The target was a hemerythrin-like domain-containing protein from Acidithiobacillus.

Target sequence: MSLFVTAPDFDDPIGLLLACHNKILSHCETLEQLPAHLVSHGPDEEARQAAGRVLKYFCQAERLHHDDEEQNLFPLLTAYPDFPENLRAPLHNLSLQHRDLEKAWSKLSQDLEAIVAGKEVHLSPTAFIAMNRAHIILENNEIFPVALQLLSRDTLVEIGAAMRARHVGPLT

Starting minibinder sequence: NILEEAIEAAEYLGDPDLLDFLEIIESIFGDKFDDDDDDSEEFQSRFQKYLAYYLEGGSAEEFYEKIFS

Predicted starting complex, target first:
């Protein structure tokens, strides 16, 4: 089943958040392959470029994505009277998971920086990958469908405007 | 125009390869995004279809190939 009929933009904020998840999962695939590559080939040009791409993405994008969810999507969604009561604790736990992901990234990023510099390191990304995959599954399968069902067009416009402002800046 | 929206989305997503490609598309096909004749509307429809495919995790190479077909 196709997730998108047309390419998402800021008028489709849930679609943009889904596209972010696809980028994260793609980087997780790169991270999954990298340790075996390092054992076989060391930090060669291919490994250094792969590490650099992952670094560039997560250093620039991870916190902003978490902020879009925590500052805009989640609060607006929980304010709806029809929001399922059994999802309140899972949604709170998603915000806690963002902190755990950010801590795990801070540790992993040091090893990736060493790879970019051509240094031999023992890279152990398994926990970070598993955390991202489980987190994304929960959001994609349990939270985002509820958001699409419950949120009015006006609320979606509000979320998209906040996401655009966070990434572009309020006065530019 | 849908190209300007796509550029903003690519910036949001942190996808520099997509940004580079969209600049190439703007350079070659910029008029197609503002014109409303049948050829321009057909081009815009193809652009949206293949960009959506790419953003779902589809092949970048297929996206690039289909835009120039």
């Amino acid at each position: 089943m196709s997730l998108f009929v047309t390419a998402p933009d800021f008028d489709d904020p849930i679609g943009l958040l889904l596209a972010c998840h696809n980028k994260i999962l793609s980087h997780c695939e790169t991270l999954e392959q990298l340790p075996a590559h390092l054992v076989s080939h060391g930090p060669d040009e291919e490994a250094r470029q792969a590490a650099g791409r992952v670094l560039k993405y997560f250093c620039q994008a991870e916190r902003l994505h978490h902020d879009d969810e925590e500052q805009n999507l989640f609060p607006l969604l929980t304010a709806y009277p029809d929001f399922p009561e059994n999802l309140r604790a899972p949604l709170h736990n998603l915000s806690l998971q963002h902190r755990d992901l950010e801590k795990a990234w801070s540790k992993l990023s040091q090893d990736l920086e060493a790879i970019v510099a051509g240094k031999e390191v023992h890279l152990s990304p398994t926990a970070f990958i598993a955390m991202n995959r489980a987190h994304i599954i929960l959001e994609n399968n349990e939270i985002f469908p509820v958001a699409l069902q419950l949120l009015s067009r006006d609320t979606l416009v509000e979320i998209g405007a906040a996401m655009r402002a966070r990434h572009v800046g309020p006065l530019t | 125009n849908i190209l300007e929206e796509a550029i903003e989305a690519a910036e949001y997503l942190g996808d520099p390869d997509l940004l580079d490609f969209l600049e190439i598309i703007e350079s070659i096909f910029g008029d197609k995004f503002d014109d409303d004749d049948d050829d321009s509307e057909e081009f815009q429809s193809r652009f949206q279809k293949y960009l959506a495919y790419y953003l779902e995790g589809g092949s970048a190479e297929e996206f690039y190939e289909k835009i120039f077909s």

All structures and binding outcomes described here were computational predictions, and none was measured experimentally.

## Trial 1: E8D and Y54I

The E8D/Y54I variant was built from the starting design, the first baseline, and was predicted to be a far weaker binder. Binder Glu8, in helix 1, had rested against target Phe10 and formed a salt bridge with target Arg164, while Tyr54 in helix 3 had only grazed target Lys23. The variant could not be placed reliably on the target. The shorter aspartate may have fallen short of Arg164, or the loss of the aromatic ring may have disturbed helix 3. Neither substitution was kept.

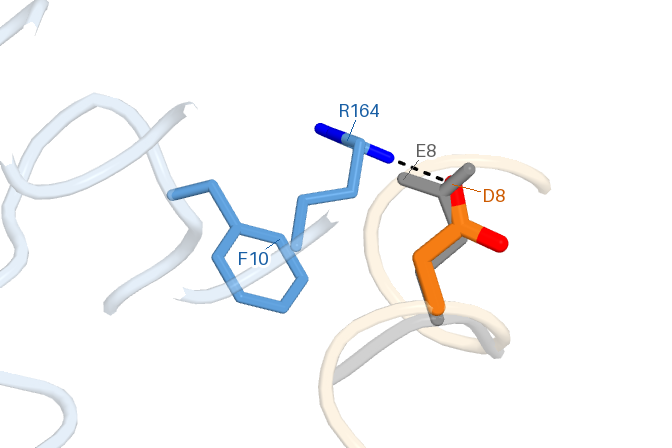
E8D is shown with target Phe10 and Arg164, with the old side chain in gray, the new one in orange and target residues in blue. These views use one predicted model apiece and draw its polar contacts as dashes; some don't hold up in repeat predictions, and the text doesn't count them.

## Trial 2: E56F and G57H

E56F with G57H appeared to impair predicted binding, and the baseline stood. Binder Glu56, at the end of helix 3, had lain against target Ser2 and Phe4, hydrogen bonding to Ser2 and the Phe4 backbone. Phenylalanine instead met target Val5, Pro8, Gly15 and Leu18, and its backbone bonded to Asn22. Binder loop residue 57 only brushed Asn22 as either glycine or histidine. The new nonpolar contacts may not have compensated for the lost polar ones, although removing a flexible glycine could also have contributed.

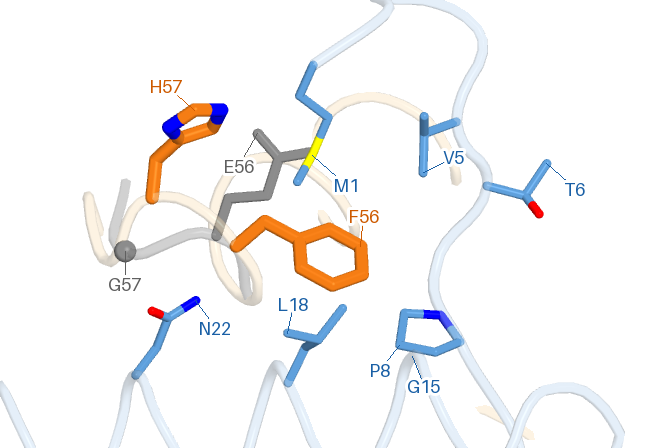
E56F and G57H are shown with target Met1, Val5, Thr6, Pro8, Gly15, Leu18 and Asn22.

## Trial 3: R46K and Q48D

Introduced into the baseline, R46K and Q48D produced a gain in predicted binding. Both lay in binder helix 3, where residue 46 had no persistent target contact before or after. Asp48, like the glutamine it replaced, sat against target Thr6 and hydrogen bonded to the Ala7 backbone. A shorter side chain might hold that bond with less loss of freedom, but the unchanged contacts did not explain the gain. Both substitutions entered the baseline.

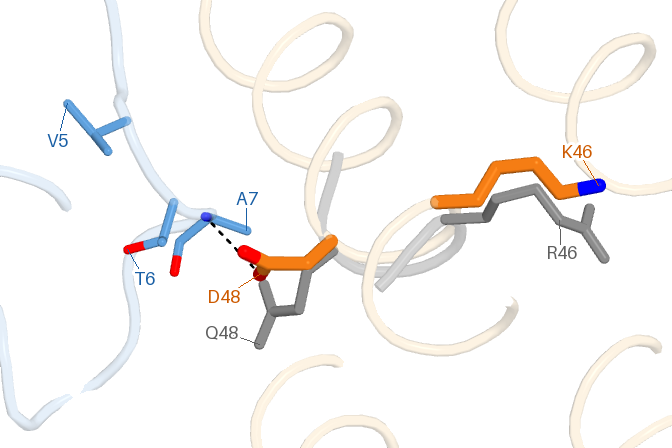
Q48D and R46K are shown with target Val5, Thr6 and Ala7.

## Trial 4: D17R and D48S

With D17R and D48S, predicted affinity was greatly diminished, and the pair was discarded. No dependable binding mode emerged. Binder Asp17, in helix 2, had been in marginal contact with target Arg53, so arginine there could have introduced charge repulsion. Serine at binder position 48 may also have been too short to preserve the contact with target Thr6 and the bond to the Ala7 backbone.

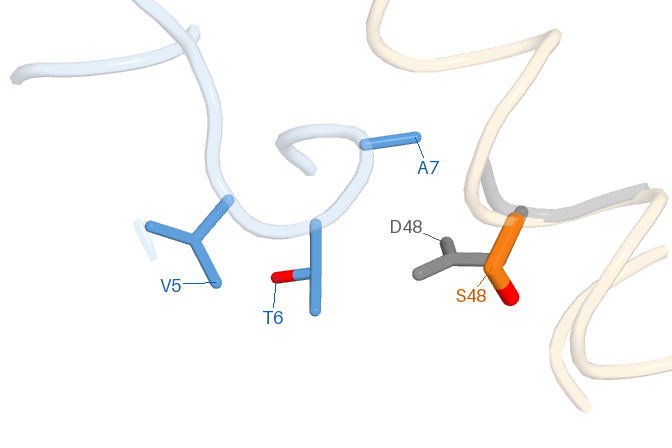
D48S is shown with target Val5, Thr6 and Ala7, with the variant superimposed on the earlier design's pose.

## Trial 5: Y54F and E56G

Y54F with E56G was a major setback for predicted binding and was not retained. In the baseline, binder Glu56 lay against target Leu3 and Phe4, hydrogen bonded to the Phe4 backbone, and bonded through its own backbone to Asn22. Glycine removed that side chain and may have loosened the helix end, while Y54F removed a hydroxyl from a residue near target Lys23. The variant's position on the target was uncertain, so neither effect could be traced.

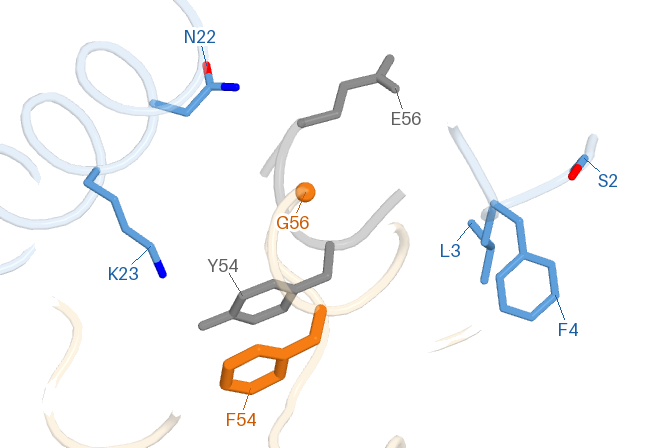
E56G and Y54F are shown with target Ser2, Leu3, Phe4, Asn22 and Lys23.

## Trial 6: E11Q and L51I

The E11Q/L51I variant was modelled as a much weaker binder than the baseline and was set aside. Binder Glu11, in helix 1, had made no lasting target contact, whereas Gln11 met target His167 and formed a backbone hydrogen bond to it. In helix 3, Leu51 had sat against target Ala7, which isoleucine scarcely reached. Branching closer to the backbone may have spoiled that fit and outweighed the added contact, although the substitutions were not tested separately.

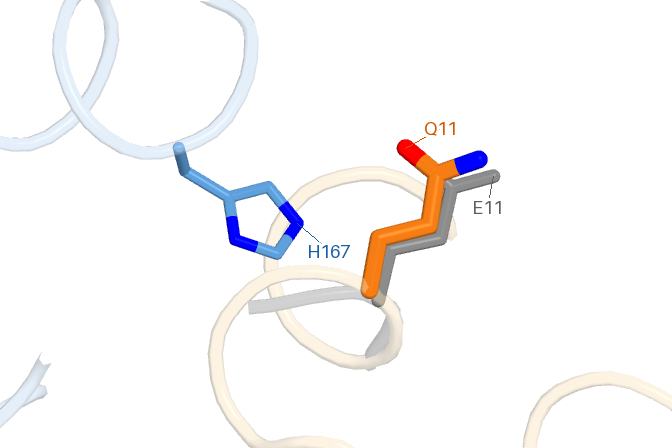
E11Q is shown with target His167.

## Trial 7: D15E and E56Y

D15E with E56Y appeared to impair predicted binding severely, leaving the baseline unchanged. Asp15, in the loop after binder helix 1, had lain against target Lys23 and formed a salt bridge with it. Glutamate kept the charge but extended it, which may have upset the loop or the pairing. Tyrosine at binder position 56 replaced the carboxylate beside target Leu3 and Phe4 with a bulky ring. No reliable complex was obtained to distinguish these effects.

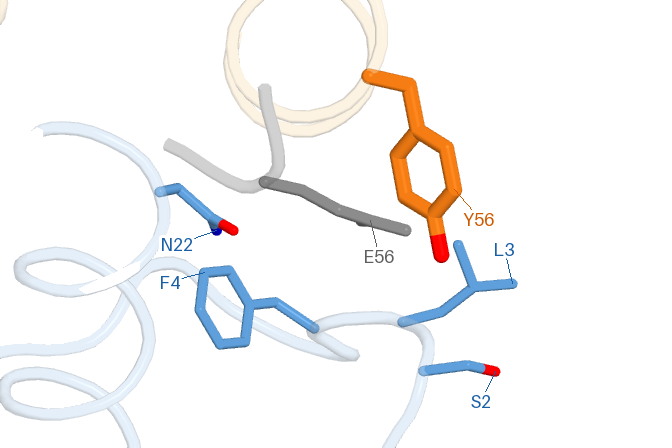
E56Y is shown with target Ser2, Leu3, Phe4 and Asn22, with the variant superimposed on the earlier design's pose.

## Trial 8: D17S and D48E

Introduced into the baseline, D17S and D48E produced a loss in predicted binding and were dropped. Binder Glu48 kept the contact with target Thr6 and the bond to the Ala7 backbone, and also leaned against Ala7. Binder Ser17 lost the faint contact with target Arg53. The loss may have reflected the removal of a negative charge near that arginine, or the greater flexibility of glutamate at position 48.

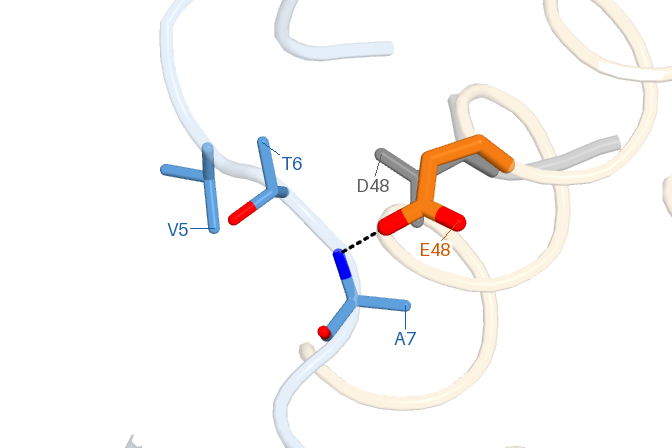
D48E is shown with target Val5, Thr6 and Ala7.

## Trial 9: Y54I and E56I

With Y54I and E56I, computed affinity fell far below the baseline, and neither was carried forward. The variant had no well-defined placement. Isoleucine at binder position 56 could not supply the side-chain hydrogen bond to the target Phe4 backbone, and two β-branched residues may have strained the end of helix 3. As in trials 1 and 5, replacement of binder Tyr54 accompanied a large loss despite its slight contact with target Lys23.

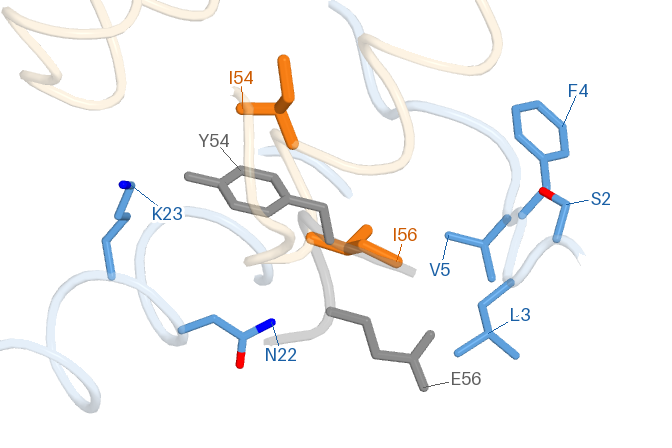
E56I and Y54I are shown with target Ser2, Leu3, Phe4, Val5, Asn22 and Lys23.

## Trial 10: D15E and Y54L

D15E with Y54L was a large setback for predicted binding, and the baseline was kept. Both substitutions altered binder residues next to target Lys23, lengthening its salt-bridge partner and removing the nearby tyrosine ring. The complex again could not be modelled with confidence. This suggested that the arrangement around Lys23 tolerated little change, or that these residues supported the binder's own fold.

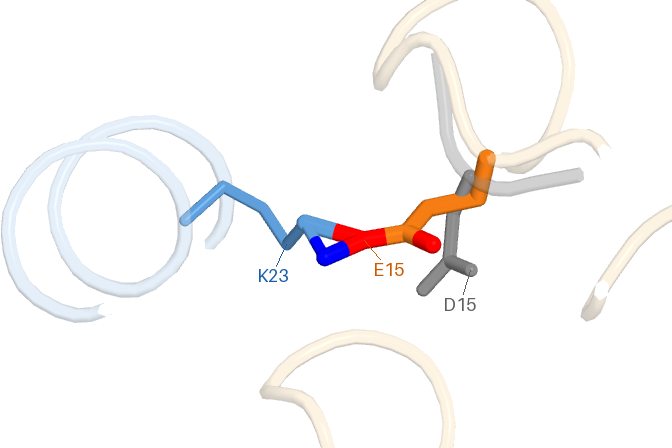
D15E is shown with target Lys23.

## Trial 11: D17A and D48E

The D17A/D48E variant was predicted to bind far more weakly than the baseline and was rejected. Binder Ala17 had no stable target contact. Glu48 still met target Thr6 but lost the bond to the Ala7 backbone, and the backbone bond from binder Glu56 to target Asn22 also disappeared. Only residue 17 differed from the trial 8 variant, so a polar side chain there may have helped indirectly to position the binder.

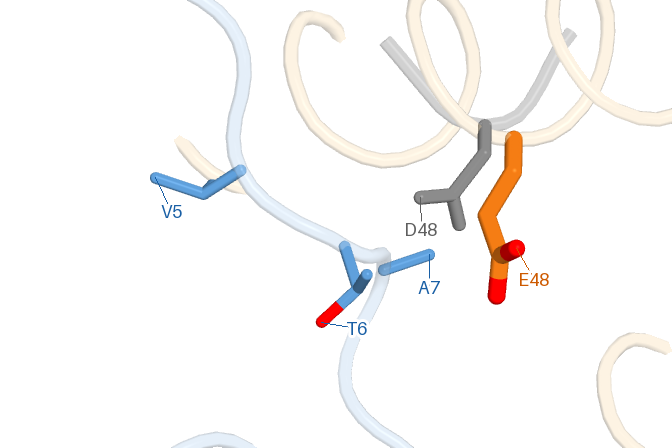
D48E is shown with target Val5, Thr6 and Ala7.

## Trial 12: E5S and E11I

E5S with E11I appeared to improve predicted binding, and both joined the baseline. In binder helix 1, Glu5 had placed its negative charge close to target Asp9. Serine kept the contact without the like-charge pairing. Ile11 rested against target Val168, where glutamate had made no steady contact. Relief of repulsion and the new hydrophobic contact were both plausible contributors, and their shares were not resolved.

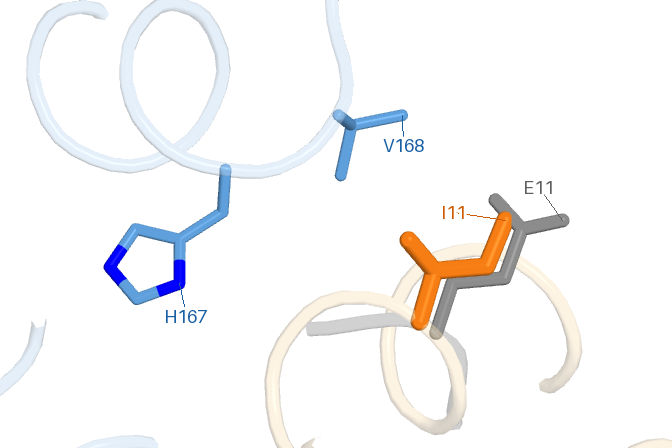
E11I is shown with target His167 and Val168.

## Trial 13: A9L and D15Y

Introduced into the new baseline, A9L and D15Y produced a large loss in predicted binding and were not adopted. Binder Ala9, in helix 1, had lightly touched target Pro8 and Leu16, and leucine may have been too large for that space. Tyrosine at binder position 15 removed the charge needed for the salt bridge with target Lys23. With no trustworthy model of the complex, either explanation remained possible.

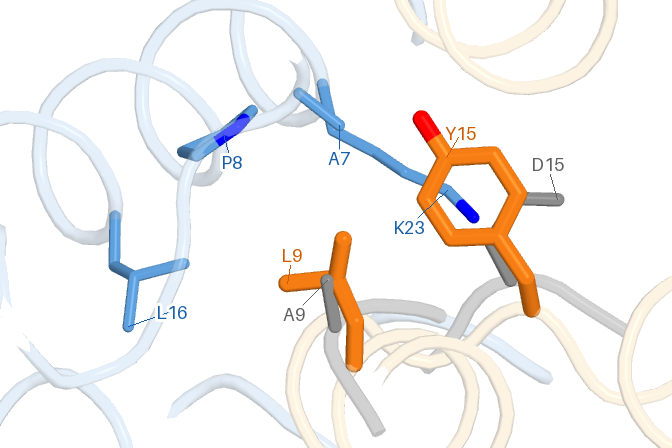
A9L and D15Y are shown with target Ala7, Pro8, Leu16 and Lys23.

## Trial 14: I11V and E56D

With I11V and E56D, predicted affinity was roughly retained, and the baseline stayed as it was. Binder Val11 only skimmed target His167 and Val168. Binder Glu56 had bonded to the target Leu3 backbone and lain against Phe4, whereas Asp56 merely brushed Asn22. The thinner contacts did not account for the neutral result, which suggested that these particular interactions were dispensable when the chemical character of both side chains was preserved.

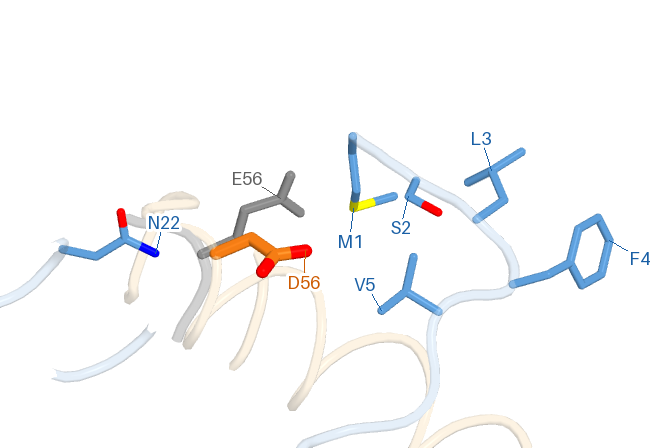
E56D is shown with target Met1, Ser2, Leu3, Phe4, Val5 and Asn22.

## Trial 15: I2M and A9V

I2M with A9V was an improvement for predicted binding, and the variant became the baseline. Binder residue 2, early in helix 1, had no consistent target contact in either form. Val9 settled against target Asp9 and Leu16, where alanine had only grazed Pro8 and Leu16. Valine may have filled the space without the bulk of the leucine in trial 13, although an indirect contribution from Met2 could not be excluded.

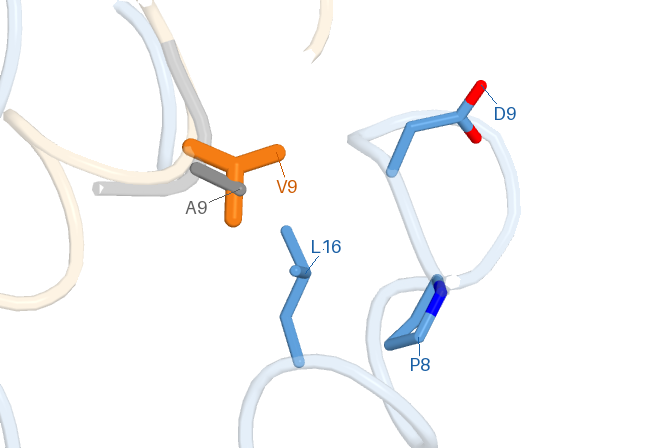
A9V is shown with target Pro8, Asp9 and Leu16.

## Trial 16: E56W and G57S

The E56W/G57S variant was computed to be a weaker binder than the baseline and was not kept. Binder Trp56 spread across target Ser2, Val5, Pro8, Gly15 and Leu18, with a backbone bond to Asn22, but gave up the glutamate's contacts with Leu3 and Phe4. Binder Ser57 lost the glycine's slight contact with Asn22. As in trial 2, a broader aromatic contact came with a poorer result, possibly because the acidic side chain or the adjacent glycine suited this helix end better.

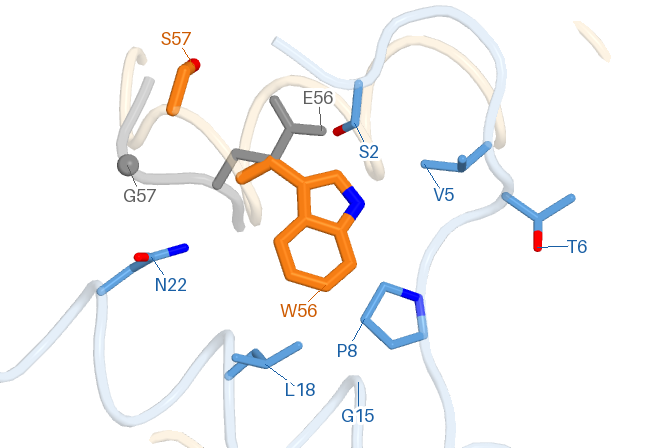
E56W and G57S are shown with target Ser2, Val5, Thr6, Pro8, Gly15, Leu18 and Asn22.

## Trial 17: L13M and L55Q

L13M with L55Q appeared to impair predicted binding greatly, and both were discarded. In binder helix 1, Met13 kept the leucine's contacts with target Ala19 and Cys20 and also reached Lys23. In helix 3, Gln55 retained target Pro8 and the backbone bond to Asn22, but exchanged Phe4 for Ala19. Binder Glu56 also lost its contact and hydrogen bond with Phe4. A polar residue at position 55 may have released this N-terminal stretch of the target, though Met13 could have shared responsibility.

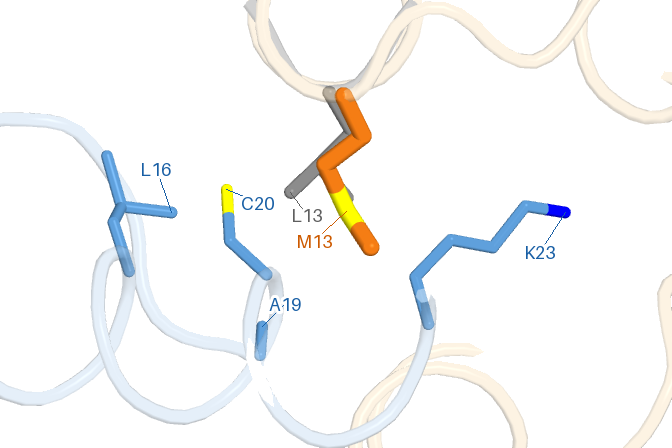
L13M is shown with target Leu16, Ala19, Cys20 and Lys23.

## Resulting design

The best design came from trial 15 and carried I2M, E5S, A9V, E11I, R46K and Q48D. It had a confidently modelled interface and was predicted to bind far better than the starting design.

Final sequence: NMLESAIEVAIYLGDPDLLDFLEIIESIFGDKFDDDDDDSEEFQSKFDKYLAYYLEGGSAEEFYEKIFS

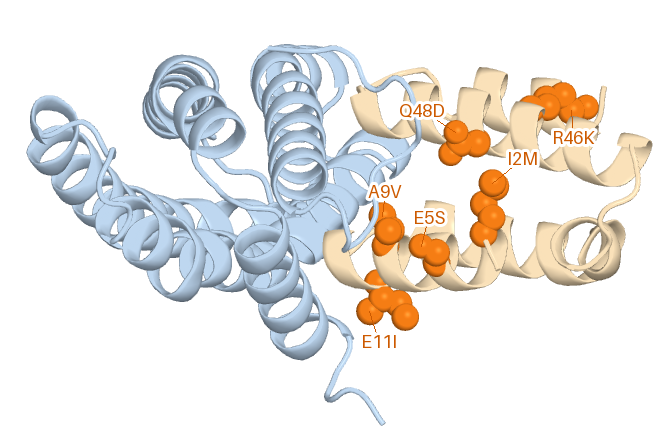
The whole final complex is shown with the target in pale blue, the binder in pale orange and side chains that differ from the start as orange spheres.

## What the predictions favored

Because substitutions came in pairs, preferences at single positions were inferences. On binder helix 1, the predictions favored a neutral residue at position 5 near target Asp9, a compact hydrophobic residue at 9 against Leu16, and an aliphatic residue at 11 beside Val168. Binder Tyr12, which was never varied, lay against target Phe10, Leu16, Cys20, Met163 and His167 and hydrogen bonded to Asp68 and His167. Next to it, Leu13 covered target Ala19 and Cys20. Salt bridges from binder Glu8 to Arg164 and Asp15 to Lys23 flanked this patch, and binder Pro16 met target Lys56.

On helix 3, the predictions favored Asp48 at the target Ala7 backbone, with nonpolar Leu51, Ala52 and Leu55 along the target's N-terminal loop. They also favored Tyr54, which hydrogen bonded to target Lys23 in the final model, and an acidic residue at 56, with glutamate reaching Leu3 and Phe4.

The changes to avoid, each seen only in variants with poorer predicted binding, were altering the length of Glu8 or Asp15, replacing Asp15, Asp17, Tyr54 or Gly57, putting isoleucine at 51, making position 55 polar, and placing an aromatic or other uncharged residue at 56.